Designing a minibinder for ribosomal protein mL53

The target is large ribosomal subunit protein mL53 from Chytridiomycetes.

Target sequence: MLKYLDKIVVNFAPLSPKSRSARAFMQQLITDGNRVSNPKCNVVINMSDAVPKPFVEAFYTNKATLKLDTETLTAAEIAKDVNRLSKRLQLEEDIAQSG

Starting binder sequence: SNAERKKVQQMILDWFDKAEEGKADRKLLENIIKRGKSAVKKMNKKLRIKGEKYLRKLEKESKKPRIDNKEVARLLGKLLQVLMQ

Here is the predicted structure of the unmutated complex.
């Protein structure tokens, strides 16, 4: 997940039911072995009662960004969306290295 | 390895889940503090100093007859950010 990210931001209100999927997604970030593949990825956790809508924001190595309003997404959907661009970047790298 | 740090991070997220359900768990908080002290000792000096600061504040909150769940959540969030570095 993190290989092609410069930074990922998870922003949520820790005691809000609206933030359940963002919290579950953080469990995946903690247990994901991808930290070894990119130890330089900046993981930022922002928590306050003032967060009206939880979100995840991903900053990719190609400077692309993705922002997901996570209130209506499951943790699996959040991970799938973050990984979609990472998989494209992996493919582009594989093509460039084979040429 | 980082196994103890990951365990404490998971316990913090479990505390948030329980507190969100109205079932804030004082014993889990006490266990987070105990394991958190061990986990931060293995981190670099800058991160250890930050982690110990938040753990001292958490310990003070954990000893109150009525725990302020908003303040505990705020401090646990700060500790979580330290542990994820």
């Amino acid at each position: 997940m993190l290989k092609y990210l410069d930074k990922i931001v998870v922003n949520f209100a820790p005691l809000s039911p609206k933030s359940r999927s963002a919290r579950a997604f953080m469990q995946q970030l903690i247990t994901d072995g991808n930290r070894v593949s990119n130890p330089k990825c900046n993981v930022v956790i922002n928590m306050s009662d003032a967060v009206p809508k939880p979100f995840v924001e991903a900053f990719y190595t190609n400077k692309a960004t993705l922002k997901l309003d996570t209130e209506t997404l499951t943790a699996a959907e959040i991970a799938k969306d973050v990984n979609r661009l990472s998989k494209r970047l992996q493919l582009e790298e594989d093509i460039a290295q084979s040429g | 390895s980082n196994a103890e740090r990951k365990k404490v991070q998971q316990m913090i997220l479990d505390w948030f889940d329980k507190a969100e359900e109205g079932k804030a768990d004082r014993k889990l908080l006490e266990n987070i503090i105990k394991r958190g002290k061990s986990a931060v000792k293995k981190m670099n000096k800058k991160l250890r100093i930050k982690g110990e600061k938040y753990l001292r504040k958490l310990e003070k909150e954990s000893k109150k007859p009525r725990i302020d769940n908003k303040e505990v959540a705020r401090l646990l969030g700060k500790l979580l950010q330290v542990l994820m570095q």

All structures and binding effects described here come from computation, and none has been observed experimentally.

What does F16L, in the binder's first helix, do to the starting design?

Result: Predicted binding is improved. F16 lies against target P14, R23 and M47. Leucine keeps R23 and M47, while binder M84 gains contact with target V43. A smaller side chain that is still hydrophobic may let the helices settle more closely. This variant becomes the reference, the best design so far, on which the next is built.

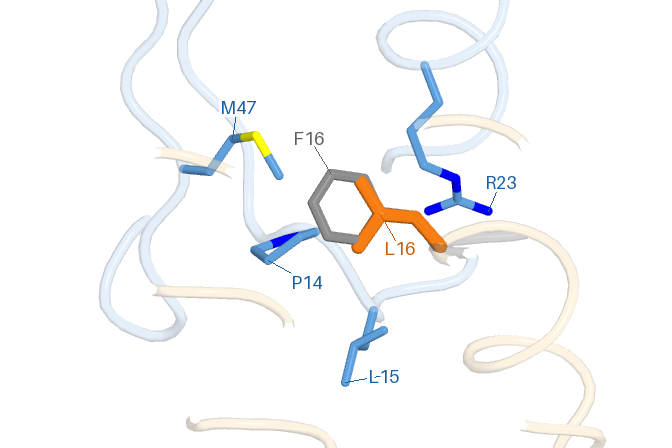
F16L beside target P14, L15, R23 and M47, with the old side chain in gray, the new one in orange and target residues in blue. Each close-up shows one of several predicted models, with close polar atoms joined by dashes; some don't hold up in repeat predictions, and the text doesn't count them.

How does the binder fare with L80F/M84I in its fourth helix?

Result: It is a poorer predicted binder. Position 80 trades target I45 for M26, I30 and M47. Position 84 leaves M26, V43 and I45 for I30 and a backbone hydrogen bond to R35. Both residues thus let go of I45 on the target's strand, which may be the cost, though the mutations cannot be judged separately. The reference stands.

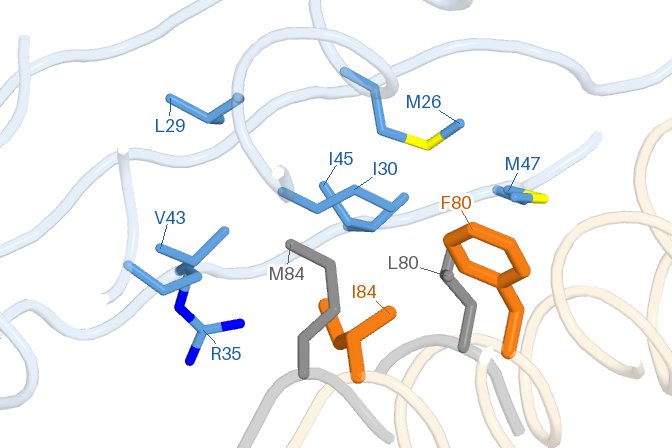
L80F/M84I with target M26, I30, V43, I45 and M47.

What follows from L13Y/E20D, both in the first helix?

Result: Predicted binding is much weaker. Tyrosine meets the same target residues as L13: M26, Q27 and I30. Aspartate keeps the salt bridges to target R20 and R23, but this shorter side chain loses the contacts E20 makes with L15 and P17. Binder K6 and Q9 also leave target I30. Lost reach at 20 or extra bulk at 13 could be responsible, and neither mutation is kept.

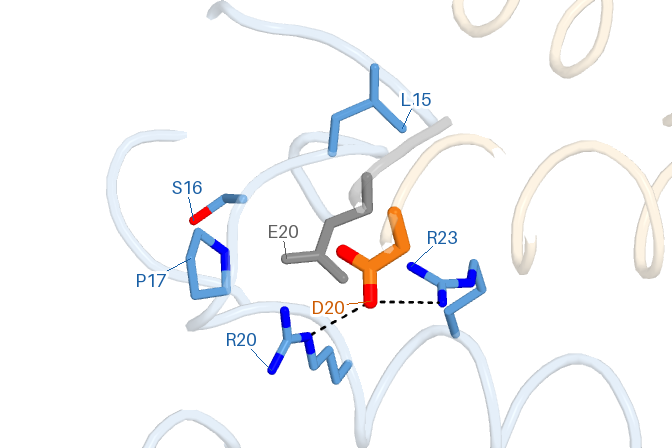
E20D with target L15, P17, R20 and R23.

What is the effect of A73G in the fourth helix?

Result: The mutation is predicted to be harmful. The alanine's methyl group rests against P14 and L15 in a target loop, whereas glycine only grazes P14 and M47. Removing the methyl probably leaves a gap, and glycine also tends to loosen helices. A73 stays.

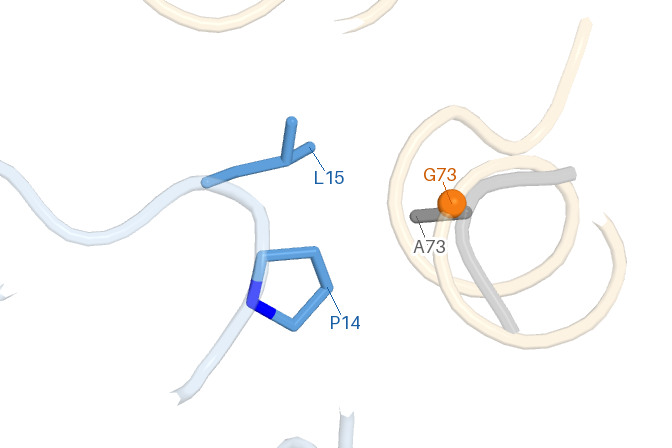
A73G next to target P14 and L15.

How does Q10M/L16R in the first helix compare with the reference?

Result: The pair is predicted to destabilize the complex greatly. Q10 only skims target Q27 and T31, while L16 sits against R23 and M47. The variant cannot be placed reliably on the target, so its contacts are unknown. A positive charge between a methionine and another arginine is a plausible cause. Both mutations are dropped.

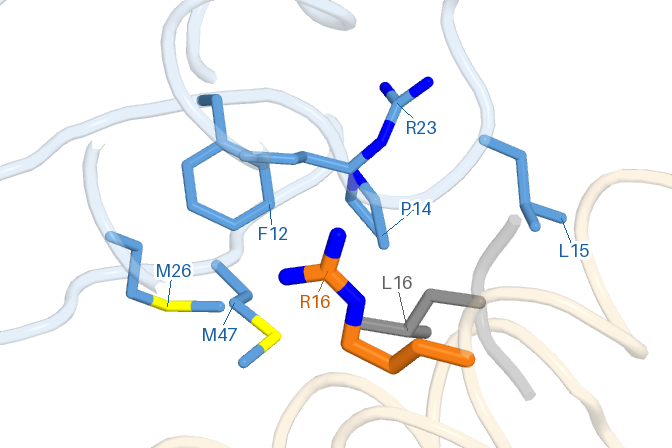
L16R among target P14, R23, M26 and M47.

What happens with E20Q/Q85W, in the first helix and at the binder's C-terminus?

Result: Predicted binding is reduced. Glutamine is about the size of glutamate but neutral. It loses the salt bridges to target R20 and R23 and keeps only L15. Tryptophan reaches target R35 and P39, where Q85 merely brushed V43. The new contacts apparently fail to offset the lost charge pairing, and the reference is retained.

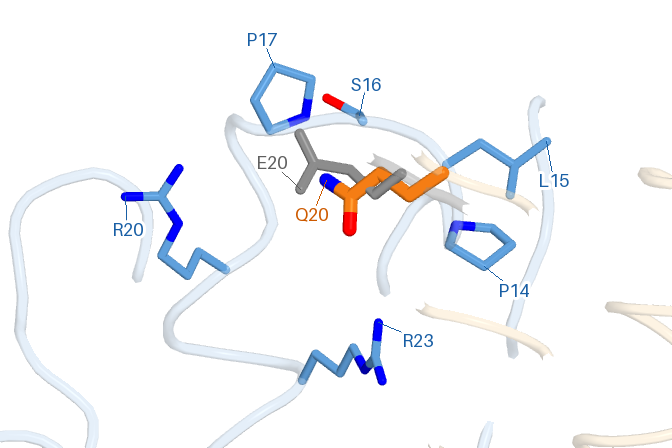
E20Q with target L15, P17, R20 and R23.

And what does Q85M do by itself?

Result: Predicted binding is essentially unchanged. A glancing contact with target V43 gives way to an equally faint one with R35. Neither side chain engages the target much, which probably explains the indifference. The reference keeps Q85.

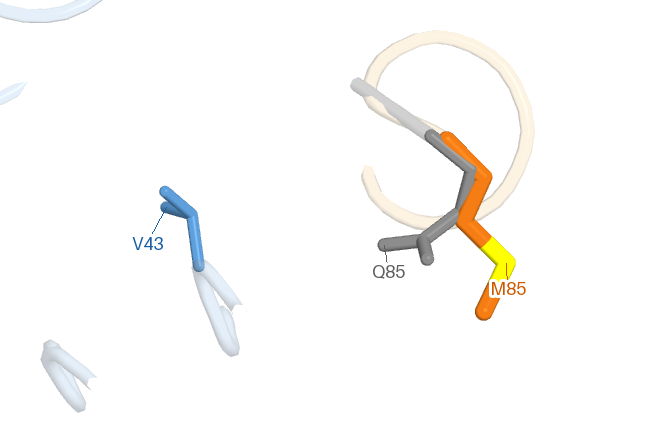
Q85M near target V43.

What comes of L16Q/K70G, in the first and fourth helices?

Result: This variant is a far poorer predicted binder, with no dependable bound arrangement. In the reference, L16 touches target R23 and M47, and K70 lies against target D49. The variant puts a polar amide in a largely nonpolar spot and removes the lysine side chain altogether. Either could matter, and neither is carried forward.

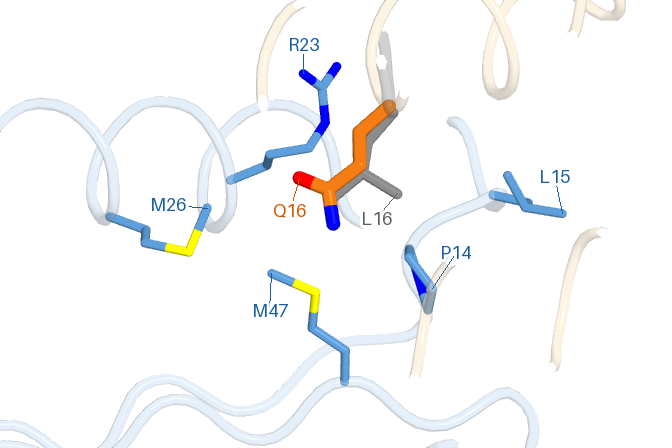
L16Q with target P14, R23, M26 and M47.

How does the complex respond to Q81L in the fourth helix?

Result: Predicted binding is sharply reduced. Q81 hydrogen-bonds to the backbone of V43 and I45 in the target's strand. Leucine can lean against I45, but its side chain cannot form those bonds. Binder K6, L13 and A73 also lose contacts, suggesting that the glutamine helps position the whole binder. Q81 stays.

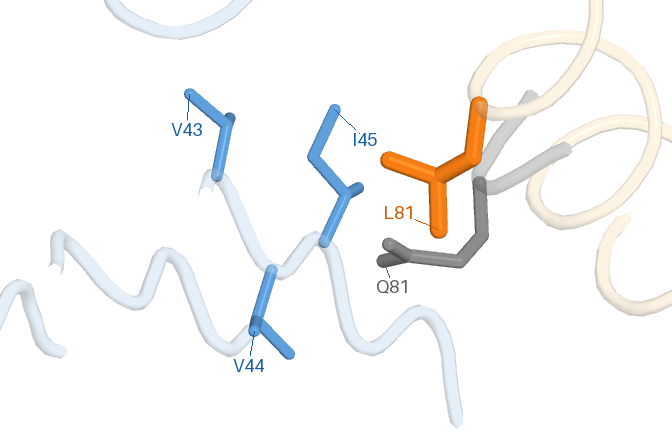
Q81L beside target V43, V44 and I45.

What does K6R/E21R in the first helix bring?

Result: Predicted binding is stronger. K6 rests on target I30, whereas R6 only brushes I30 and R35. E21 has no lasting target contact, but R21 lies against target R20, and neighboring binder E20 gains close contact with R20 too. The added packing may help, yet it brings two positive charges together, so the contacts do not fully explain the gain. Both mutations enter the reference.

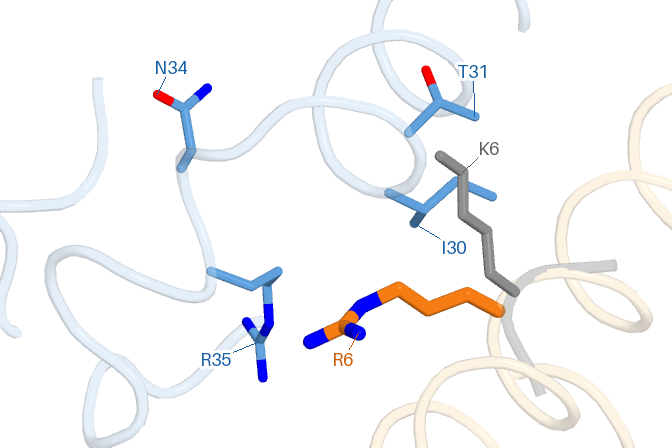
K6R near target I30, T31, N34 and R35.

How does the new reference take Q9Y/R21M, in the same helix?

Result: The pair is predicted to be very harmful. Q9 hardly reaches target I30, while tyrosine contacts M26 and I30 and hydrogen-bonds to the M26 backbone. However, M21 loses target R20, binder D14 loses its hydrogen bond to target Q27, and binder M84 leaves target I45. The ring may make its contacts at the expense of others, though R21M could share the blame. The reference stands.

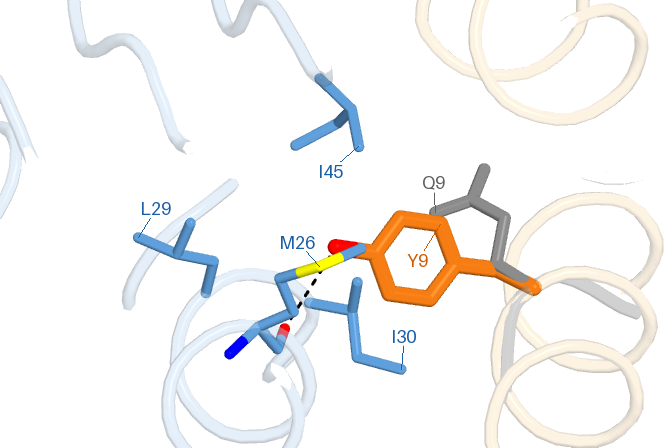
Q9Y with target M26, L29, I30 and I45.

What about L16M/R21K, two conservative mutations in the first helix?

Result: Predicted binding is weaker. In the current reference, L16 touches target P14 and M47, and methionine does the same. Lysine keeps the charge of R21 but makes only faint contact with target R20. This hints that arginine's broad, flat end matters, although the more flexible methionine may also carry a cost. Neither is adopted.

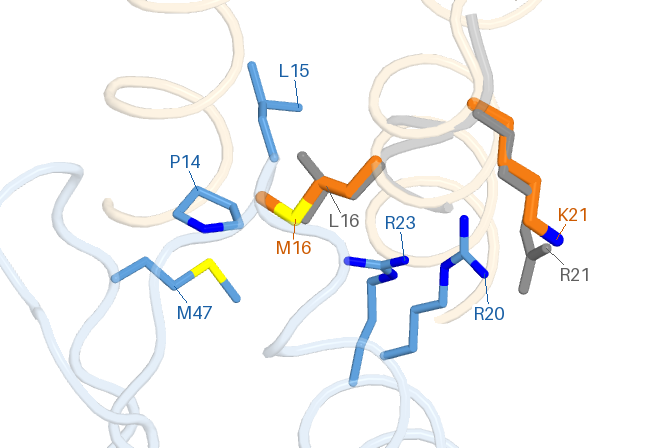
L16M/R21K with target P14, L15, R20, R23 and M47.

What is the outcome of R6F/L16R, also in the first helix?

Result: Predicted binding is greatly reduced, and the binder's position on the target becomes uncertain. R6 has only light contacts with target I30 and R35 to lose, whereas L16 sits against P14 and M47. All the variants with arginine or glutamine at 16 fare this way, which points to a need for a nonpolar residue, though each carries a second mutation. The reference is unaltered.

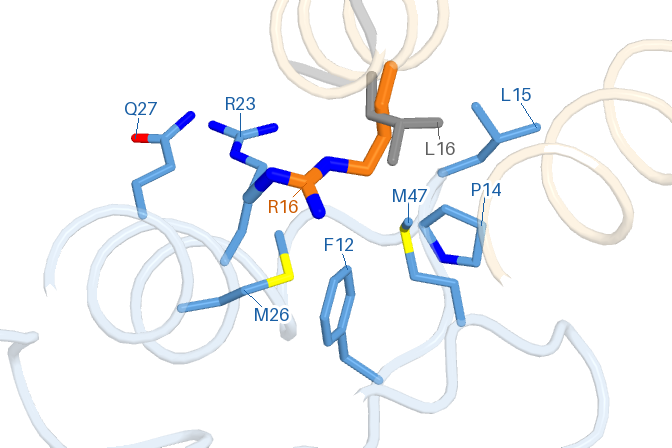
L16R with target F12, P14, R23, M26 and M47.

Where does L13R/K70Q, in the first and fourth helices, leave the design?

Result: It is a much poorer predicted binder. L13 covers M26, Q27 and I30 on the target's helix, while arginine only skims A24 and Q27. The binder's D14 and R21 also lose target Q27 and R20, respectively. Q70 makes firmer contact with target L15 than K70 does. A charged residue probably suits the hydrophobic patch at 13 poorly, and both mutations are discarded.

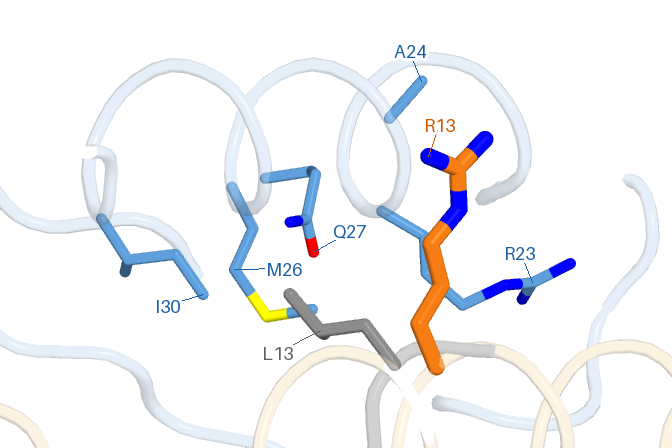
L13R with target R23, A24, M26, Q27 and I30.

What does Q10S/L80F do across the same two helices?

Result: The pair is predicted to stabilize the complex. Q10 lies against target I30, whereas the small, polar serine forms hydrogen bonds with Q27, including one involving backbone. F80 keeps the leucine's contacts with target I45 and M47 and adds M26, bridging strand and helix. The earlier loss with L80F/M84I may therefore reflect M84I or the different background, though L80F is never tested alone. Both mutations join the reference.

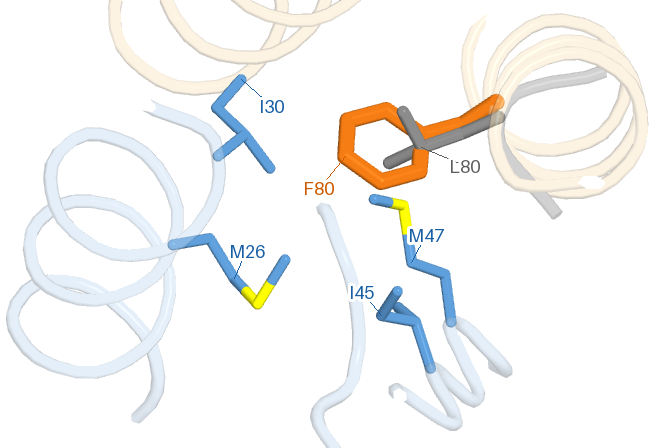
L80F with target M26, I30, I45 and M47.

What is the effect of Q9M/K45R, in the first and third helices?

Result: The pair is predicted to be harmless, with no clear benefit. M9 sits more firmly against target I30 than Q9 does, and binder R6 gains a salt bridge to target D32. Binder position 45 makes no stable target contact with either side chain. It is unclear why the added contacts bring no gain, and the reference stays as it is.

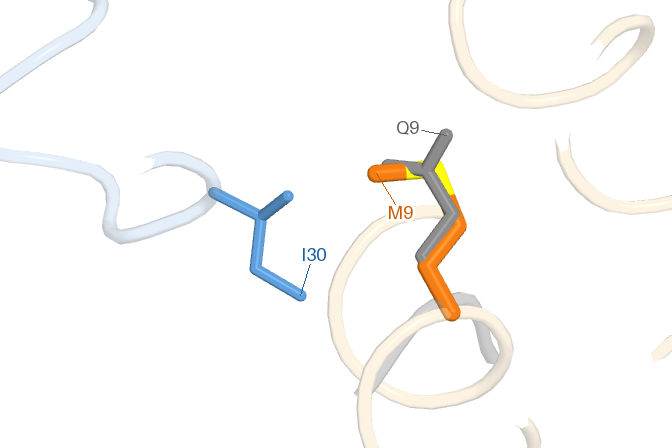
Q9M beside target I30.

How does L13I/M84P, in the first and fourth helices, compare?

Result: Predicted binding is reduced. Isoleucine keeps the contacts of L13 with target M26 and Q27 and adds R23. Proline loses the hold of M84 on target V43 and I45 and may distort the end of the helix. That seems the likelier cause, although the mutations are not separated. Neither is kept.

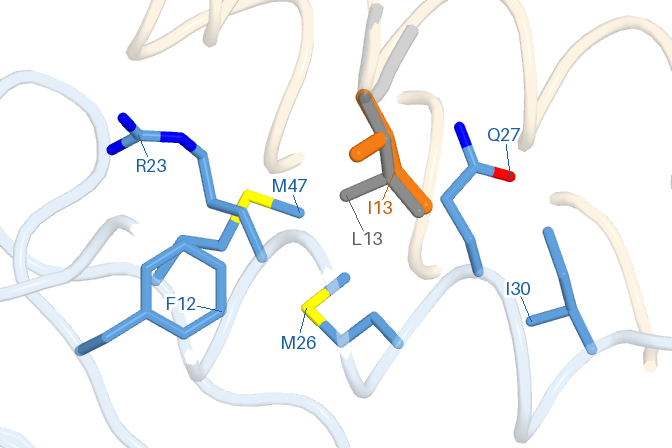
L13I with target R23, M26, Q27 and I30.

The best design overall carries K6R/Q10S/F16L/E21R/L80F. It is a far better predicted binder than the starting design, and its interface is modelled with confidence.

Final binder sequence: SNAERRKVQSMILDWLDKAERGKADRKLLENIIKRGKSAVKKMNKKLRIKGEKYLRKLEKESKKPRIDNKEVARLLGKLFQVLMQ

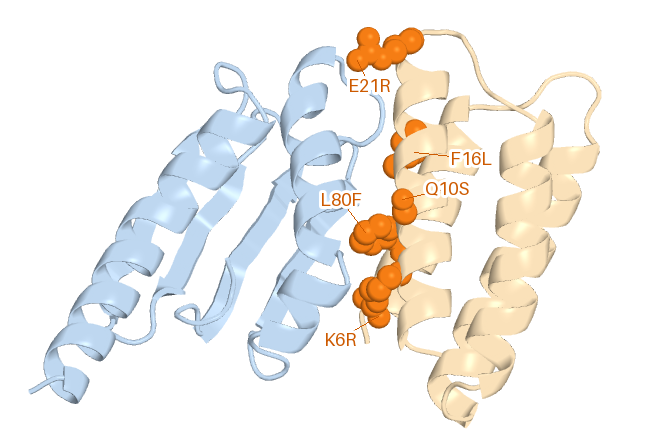
The final complex, with the target in pale blue, the binder in pale orange and side chains that differ from the start as orange spheres.

For this target, the predictions favor a hydrophobic center presented by the binder's first and fourth helices. Leucine at 13 covers target M26 and Q27, leucine at 16 meets P14, and alanine at 73 fits against P14 and L15. Phenylalanine at 80 and methionine at 84 together cover target M26, V43, I45 and M47.

Around that center, they favor specific polar partners: glutamine at 81 for the backbone of target I45, serine at 10 and aspartate at 14 for Q27, aspartate at 17 for R23, and glutamate at 20 for R20 and R23. The arginines at 6 and 21 help as a pair, for less certain reasons, while binder positions 45 and 85 appear to offer little.

The predictions argue most directly against leucine at 81 and glycine at 73. From paired mutations, and so less firmly, they also discourage charged or polar residues at 13 and 16, a shorter or neutral residue at 20, tyrosine at 9, and isoleucine or proline at 84.